The target is shikimate kinase from Flavobacterium psychrophilum.

Target sequence: MKKIVLVGYMASGKTEIGKLLSKKVNLPFLDIDYLIEESLSKTVNEIFEEKGEVFFRKKEHEVFKNKINSKQSFILSLGGGTPCYAENHLFLQKDDVISIYLKGSVATLVDRLKMNKDKRPLLKNLANDELAEFVAKHLFDRNFYYSHCKYTIIIDDKSPFDIVEEIHKILF

Starting minibinder sequence: MEFNFNKDFSKLMKKSKKELKEGPENAKGLTEEEIKKAVLVYSYFLELGLERAADQFLDLVDKALKQ

The predicted pose of the binder on its target:
């Protein structure tokens, strides 16, 4: 039984890597935010708008705990903030969990986020300096939690296929 | 500038939904102050690590702005 949990900041590649790994090892790929939305039949925005942050984090913890305690094998992608609340980082250390931090430098993450930023009218005027500052601050604040993963894979200057191959070596 | 995440997020959600319902010919768009607050809402979602909420919010607001 394999419970693979992918952790990382926005644009670290959790979804892309998770889907490629899913095909390679024939395990379902799951996203925690989708699981939360499914459990409440509401979008994350609707949940946050109607019930607020405290409710969302409580539900996030319940969904994560229930999935980790299930008798299922999967690849689960967490939200960037999921490890940082409700002591969720402790699930990353459970004996039957293979937790993997997809670690990117500020520069790598900013470069990837710039591509998305330029596609959005609202964000076109956001200075790139401001984006890098946000990323650096968030990584500094989250480092403690992300470091609870059993494994860390540096994503800088690697293809998705290289990263999936590194993960596969951890699993086998 | 005064910014309150819960209040401003709720106001921007309500206004963006209204602009989309009214369609492009009747939409008034967002003011400069509202656009600045929308960027702050997005940044706060990123600070919380709620990337899906950030994307959903931007999708709604961007559609309202394109009108």
């Amino acid at each position: 039984m394999k419970k693979i949990v992918l952790v990382g900041y926005m644009a670290s590649g959790k979804t892309e890597i998770g889907k490629l790994l899913s095909k390679k090892v024939n395990l379902p790929f799951l996203d925690i935010d989708y699981l939360i939305e499914e459990s409440l039949s509401k979008t994350v925005n609707e949940i946050f708008e109607e019930k607020g942050e405290v409710f969302f984090r409580k539900k996030e913890h319940e969904v994560f705990k229930n999935k980790i305690n299930s008798k299922q094998s999967f690849i689960l992608s967490l939200g960037g903030g999921t490890p940082c609340y409700a002591e969720n980082h402790l699930f990353l250390q459970k004996d039957d969990v293979i937790s993997i931090y997809l670690k990117g430098s500020v520069a790598t993450l900013v470069d990837r986020l710039k591509m998305n930023k330029d596609k959005r009218p609202l964000l076109k005027n956001l200075a790139n300096d401001e984006l890098a500052e946000f990323v650096a601050k968030h990584l500094f604040d989250r480092n403690f939690y992300y470091s609870h993963c059993k494994y860390t894979i540096i994503i800088d200057d690697k293809s998705p296929f290289d990263i999936v191959e590194e993960i596969h070596k951890i699993l086998f | 500038m005064e910014f309150n995440f819960n209040k401003d997020f709720s106001k921007l959600m309500k206004k963006s939904k209204k602009e989309l319902k009214e369609g492009p010919e009747n939409a008034k768009g967002l003011t400069e102050e509202e656009i600045k607050k929308a960027v702050l809402v997005y940044s706060y979602f990123l600070e919380l690590g709620l990337e899906r909420a950030a994307d959903q919010f931007l999708d709604l607001v961007d559609k309202a702005l394109k009108q």

All structures and binding effects described here were predicted by computation, and none was measured.

## Mutant 1: L46Q

L46Q, in the binder's second helix, gave a poorer predicted binder than the start, which remained the working design. Like leucine, glutamine lay against target Met10 and made a backbone hydrogen bond to target Arg142. Contacts shifted elsewhere, and binder Ser43 lost target Phe134. A polar amide may suit the surface around Met10 less well than leucine does.

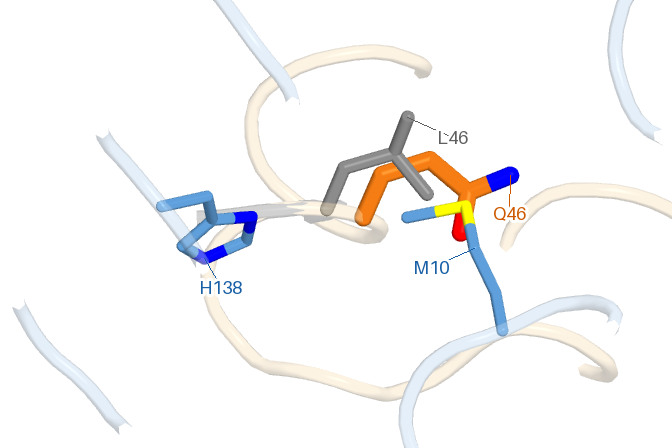
L46Q, with the old side chain in gray, the new one in orange, and target Met10 and His138 in blue. In every panel, a dashed line is a polar contact in that particular model; only those that persist from model to model count as bonds in the text.

## Mutant 2: E47D

The predicted effect of E47D was positive, and this mutant became the working design. Near the end of helix 2, binder Glu47 had made a backbone hydrogen bond to target Arg142. Aspartate kept it and added a hydrogen bond to target His138. The shorter side chain probably placed the same charge more usefully, outweighing a little lost packing elsewhere.

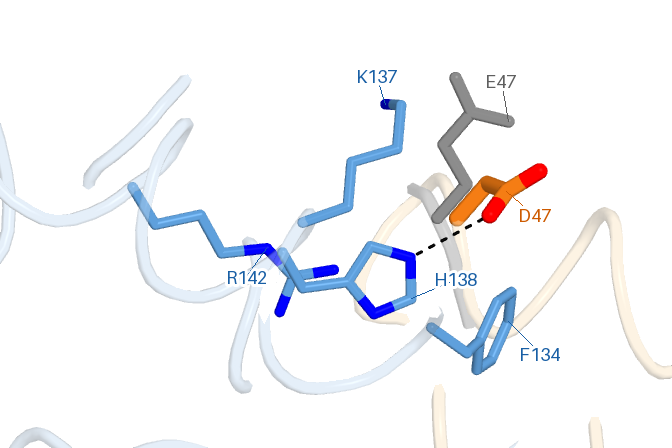
E47D beside target Phe134, Lys137, His138 and Arg142.

## Mutant 3: E51D

E51D, at the start of helix 3, was inferior to the working design by the score and was dropped. Aspartate preserved glutamate's contact with target Met10 and its hydrogen bond to the backbone of target Gly80, and added a salt bridge to target Lys14. However, binder Phe9 lost target Phe48, and binder Leu46 lost target Phe134. With gains elsewhere too, the contacts did not clearly explain the decline.

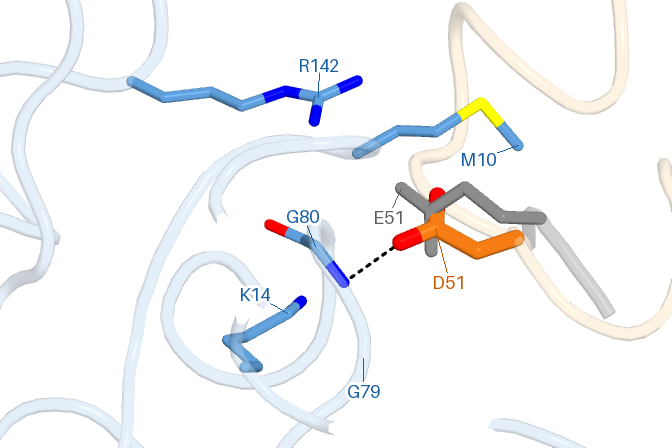
E51D among target Met10, Lys14, Gly79, Gly80 and Arg142.

## Mutant 4: G49D

G49D had a strongly negative predicted effect and was not kept. In the loop between helices 2 and 3, binder Gly49 had bonded backbone to backbone with target Gly80 and Gly81. Aspartate traded those hydrogen bonds for others to target Tyr85 and His138, plus a salt bridge to target Arg142. The close main-chain approach that glycine allows seemed to be worth more than these new interactions.

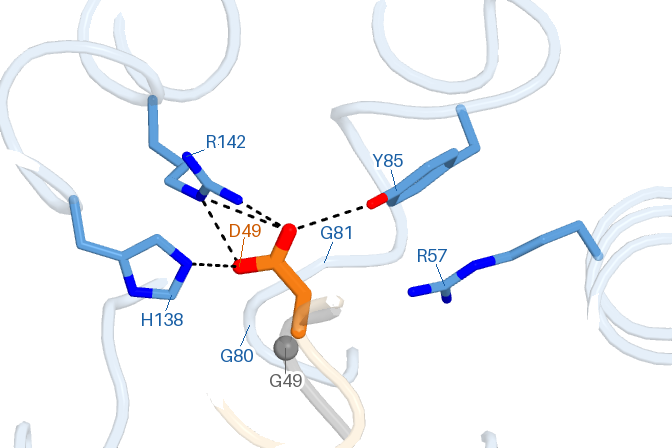
G49D with target Arg57, Gly80, Gly81, Tyr85, His138 and Arg142.

## Mutant 5: L50D

L50D, in the same loop, made a far poorer predicted binder and was discarded. Binder Leu50 had nestled against target Phe48, Phe56 and Arg57. The mutant could not be placed reliably on the target, so its contacts were uncertain. The likely cost was losing hydrophobic packing while bringing a charge to a largely aromatic patch.

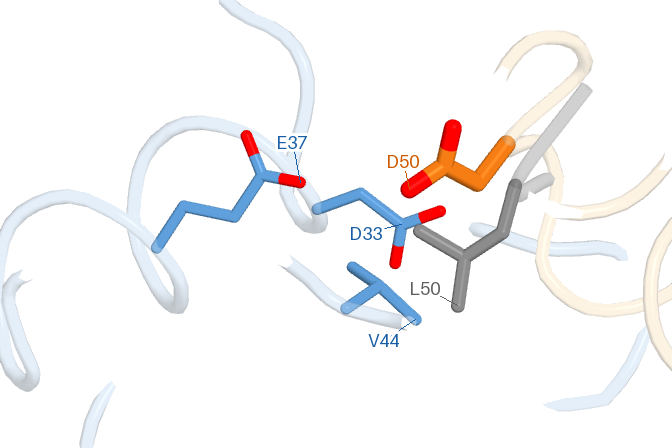
L50D, with the old binder laid onto the new pose and target Asp33, Glu37 and Val44 drawn.

## Mutant 6: A53G

With A53G, in helix 3, the design was superior by the score, and the mutation was carried forward alongside E47D. Binder Ala53 had touched target Val44 and made a backbone hydrogen bond to target Asn45. Glycine retained the bond, while binder Arg52 took up contact with Val44. Glycine usually costs helix stability, but removing the methyl group may have eased a tight fit here.

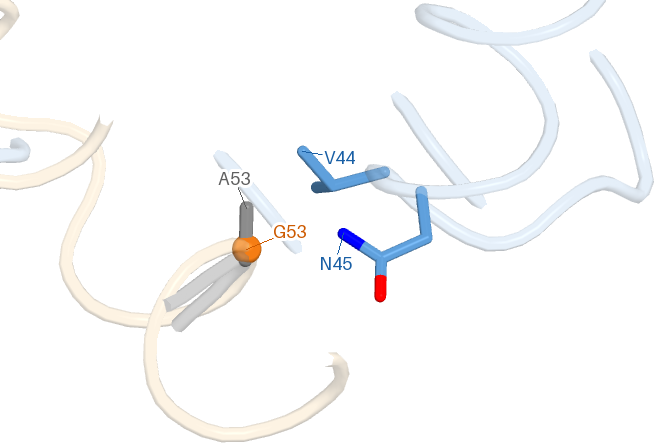
A53G next to target Val44 and Asn45.

## Mutant 7: L50M

The predicted effect of L50M was neutral, so the working design kept leucine. Methionine reached from the binder loop to the same target residues, Phe48, Phe56 and Arg57. Taken with L50D, this suggested that the site needed a hydrophobic side chain of about this size but tolerated some change in shape.

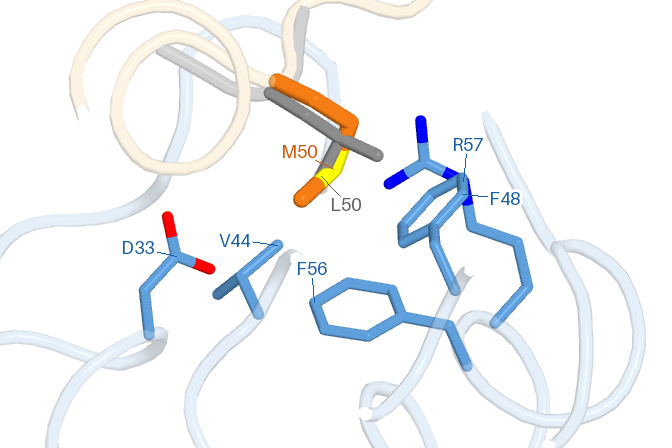
L50M amid target Asp33, Val44, Phe48, Phe56 and Arg57.

## Mutant 8: L46F

L46F produced a poorer predicted binder and was set aside. Phenylalanine kept leucine's contacts with target Met10 and Phe134 and extended to target Tyr9 and Leu113, but the backbone hydrogen bond to target Arg142 disappeared. The hydrogen bonds of binder Asp47 and Glu51 also rearranged. The larger ring may have gained its extra packing by displacing the surrounding polar network.

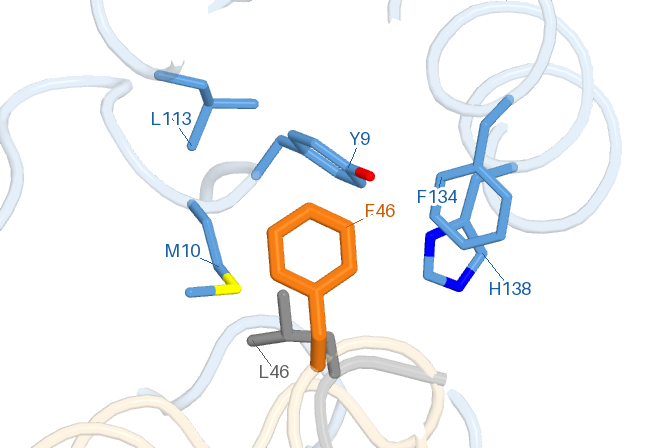
L46F with target Tyr9, Met10, Leu113, Phe134 and His138.

## Mutant 9: D62E

D62E, late in helix 3, gave a better predicted binder and joined the working design. Binder Asp62 had been making only a salt bridge to target Arg120. Glutamate held that bridge and also lay against target Pro121 and Leu122. Its extra methylene probably supplied nonpolar contact without sacrificing the charge pair.

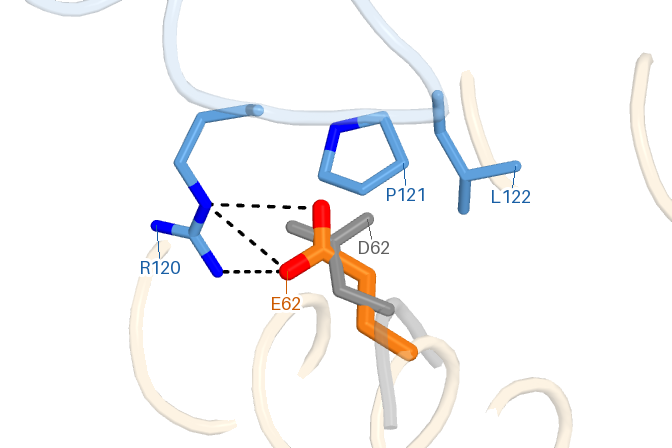
D62E alongside target Arg120, Pro121 and Leu122.

## Mutant 10: S10K

S10K, in helix 1, left predicted binding about the same and was not adopted. Binder Ser10 had only grazed target Glu49, whereas lysine rested against it. Despite the opposite charges, no salt bridge appeared. Binder Lys17 already paired with that glutamate, which may have left little for a second lysine to add.

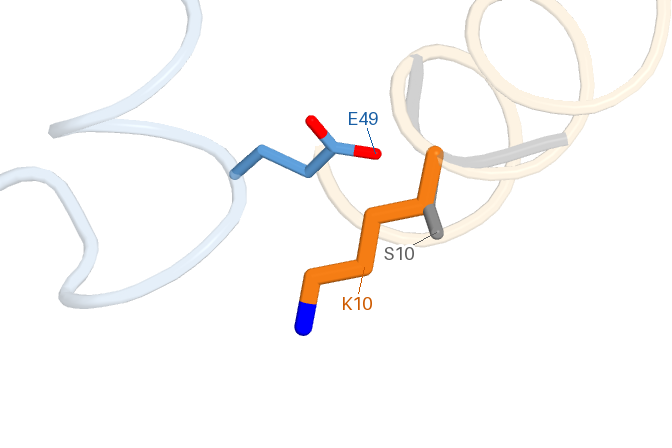
S10K near target Glu49.

## Mutant 11: V61M

By the score, V61M was level with the working design, and valine stayed. Both side chains reached from helix 3 to target Leu122, although the neighbouring binder Glu62 lost its contact with that leucine in the mutant. The longer methionine found no new partner and apparently just redistributed the packing.

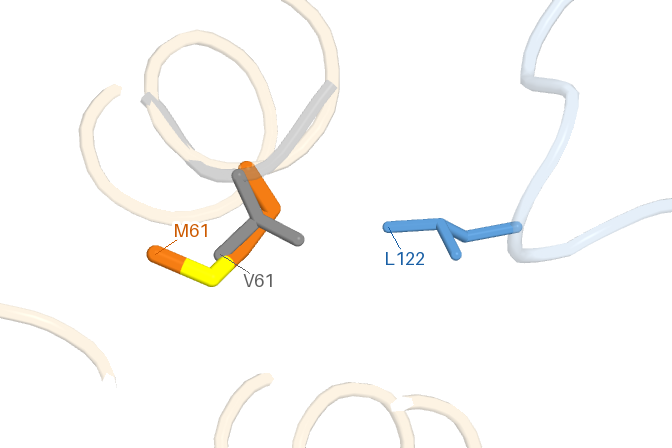
V61M beside target Leu122.

## Mutant 12: G53L

G53L was far inferior by the score and was rejected. Leucine kept glycine's backbone hydrogen bond to target Asn45 and added packing against target Val44, Asn45, Phe48 and Phe56. Meanwhile, binder Leu48 lost target Phe48, and binder Gly49 lost its backbone bond to target Gly80. The bulk probably acted as a wedge, unseating the nearby binder loop.

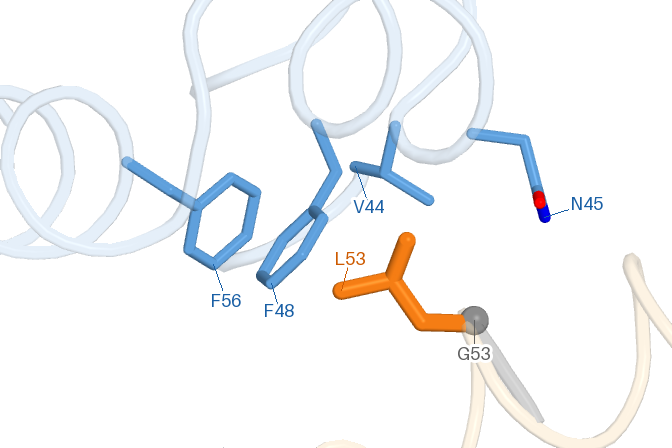
G53L among target Val44, Asn45, Phe48 and Phe56.

## Mutant 13: Y44K

Y44K had essentially no predicted effect and was not retained. Binder Tyr44, in helix 2, had only brushed target Glu53, and lysine made no lasting contact with the target. Placing a positive charge near an acidic residue was not enough to form a salt bridge at this seemingly peripheral position.

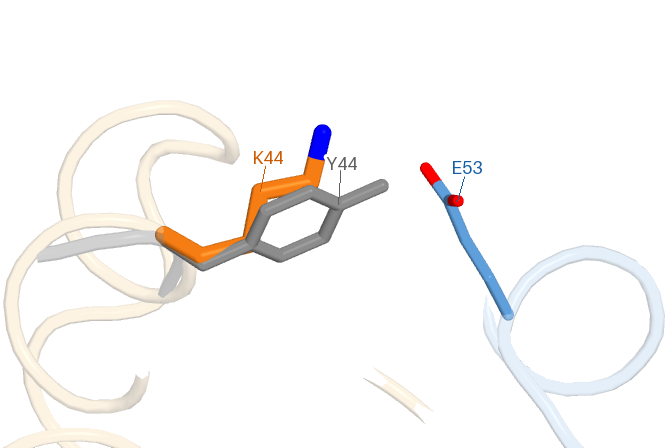
Y44K with target Glu53.

## Mutant 14: N4E

Predicted binding was about unchanged by N4E, so the working design stood. Position 4 lay in the loop before the binder's first helix, where neither asparagine nor glutamate steadily engaged the target. The added charge presumably sat too far away to matter.

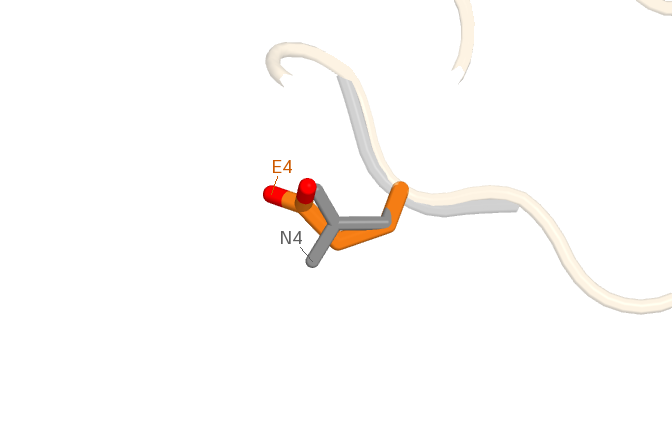
N4E, with no target residue close enough to be drawn.

## Mutant 15: F9T

For F9T, in helix 1, the predicted effect was strongly negative, and phenylalanine was kept. Binder Phe9 had spanned target Asn45, Phe48 and Glu49, while threonine held no steady contact with any of them. The backbone bonds from binder Gly49 to target Gly80 and from binder Gly53 to target Asn45 also vanished. The ring therefore seemed to help seat the binder beyond its own patch.

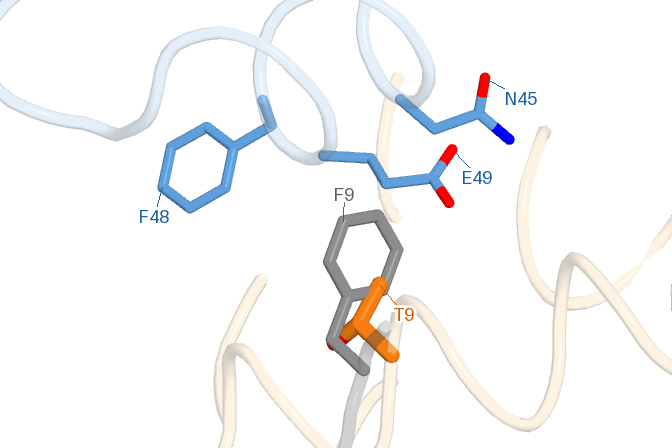
F9T opposite target Asn45, Phe48 and Glu49.

## Mutant 16: G53I

G53I yielded a much poorer predicted binder and was dropped. Isoleucine pressed against target Val44, Phe48 and Phe56 but gave up glycine's backbone bond to target Asn45. As with leucine, binder Leu48 lost target Phe48 and binder Gly49 lost target Gly80. Since even alanine had ranked below glycine, lack of room was the simplest reading of this position.

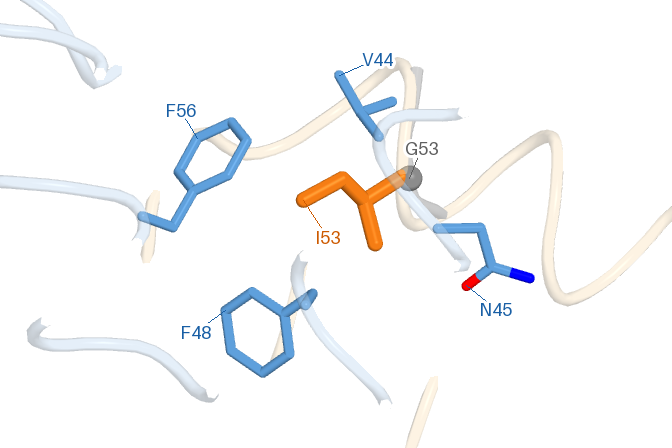
G53I among target Val44, Asn45, Phe48 and Phe56.

## Mutant 17: F45L

The helix 2 mutation F45L was markedly inferior by the score and was not carried forward. Binder Phe45 had rested against target Phe48, whereas leucine only skimmed target Asn45. Binder Phe9 also lost target Phe48, and binder Met13 lost target Asn45 and Glu49. Hydrophobicity alone appeared insufficient, with the ring's size and shape probably supporting the whole cluster.

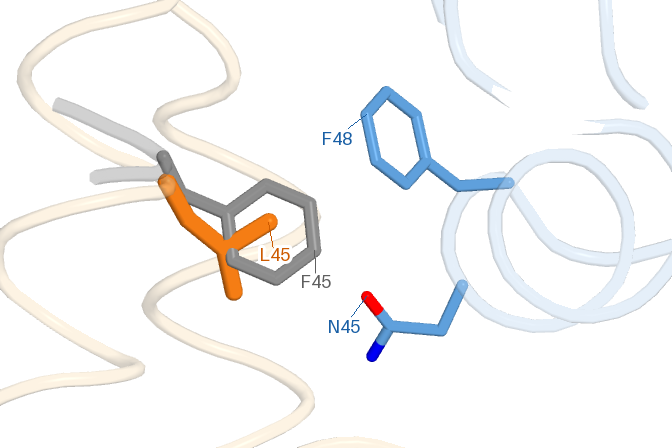
F45L near target Asn45 and Phe48.

## Mutant 18: E51D on the later working design

E51D, now in a design that also carried A53G and D62E, had a slightly negative predicted effect, and glutamate stayed. Aspartate still touched target Met10, but it lost the hydrogen bond to the backbone of target Gly80 and sat near the like charge of target Asp33. These changes may have contributed, though they could not explain mutant 3, where the bond survived. Both backgrounds favored the longer side chain.

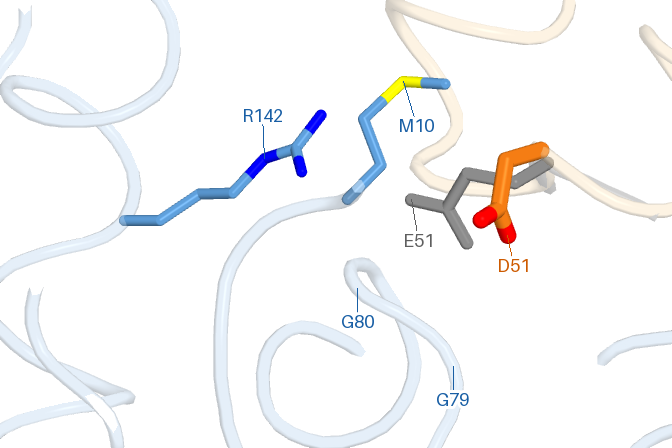
E51D with target Met10, Gly79, Gly80 and Arg142.

## The resulting design

The best design was mutant 9, E47D/A53G/D62E, a far better predicted binder than the start, with a confidently modelled interface.

Final sequence: MEFNFNKDFSKLMKKSKKELKEGPENAKGLTEEEIKKAVLVYSYFLDLGLERGADQFLDLVEKALKQ

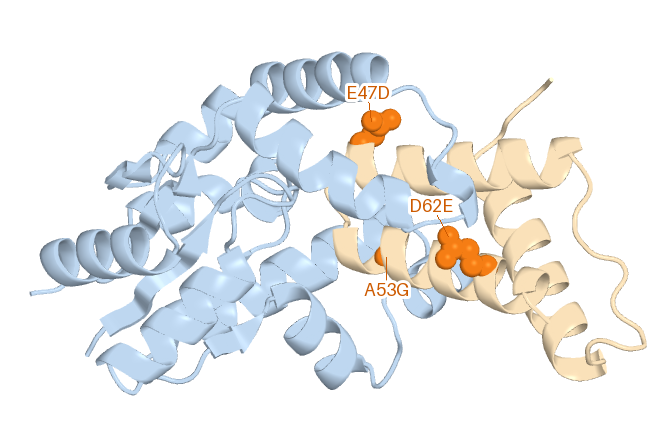
The whole final complex, with the target in pale blue, the binder in pale orange and the E47D/A53G/D62E changes as orange spheres.

## What the predictions favor

The predictions favor a hydrophobic cluster around target Phe48, built from binder Phe5, Phe9, Phe45, Leu48 and Leu50. Positions 9 and 45 did best with their aromatic rings, although only one replacement was tried at each. Position 50 accepted leucine or methionine, but not aspartate.

They also favor glycine at binder position 49, against target Gly80 and Gly81, and at position 53, beside target Val44 and Asn45. Nearby, the preferred binder residues were Leu46 against target Met10 and Phe134, Asp47 bonded to target His138, and Glu51 reaching target Gly80.

Along helix 3, the best model paired binder Asp55, Asp59 and Glu62 with target Arg120, while binder Leu58, Val61 and Leu65 covered target Leu122. Of these, only positions 61 and 62 were varied. Acid length is best chosen site by site, with aspartate favored at binder position 47 and glutamate at 51 and 62.

Added charges at binder positions 4, 10 and 44 brought no predicted gain. The main things to avoid are larger residues at the two glycines, a charge at position 50 and loss of the ring at 9 or 45. Extra side-chain contacts were repeatedly a poor trade in the predictions when they came at the expense of existing backbone hydrogen bonds.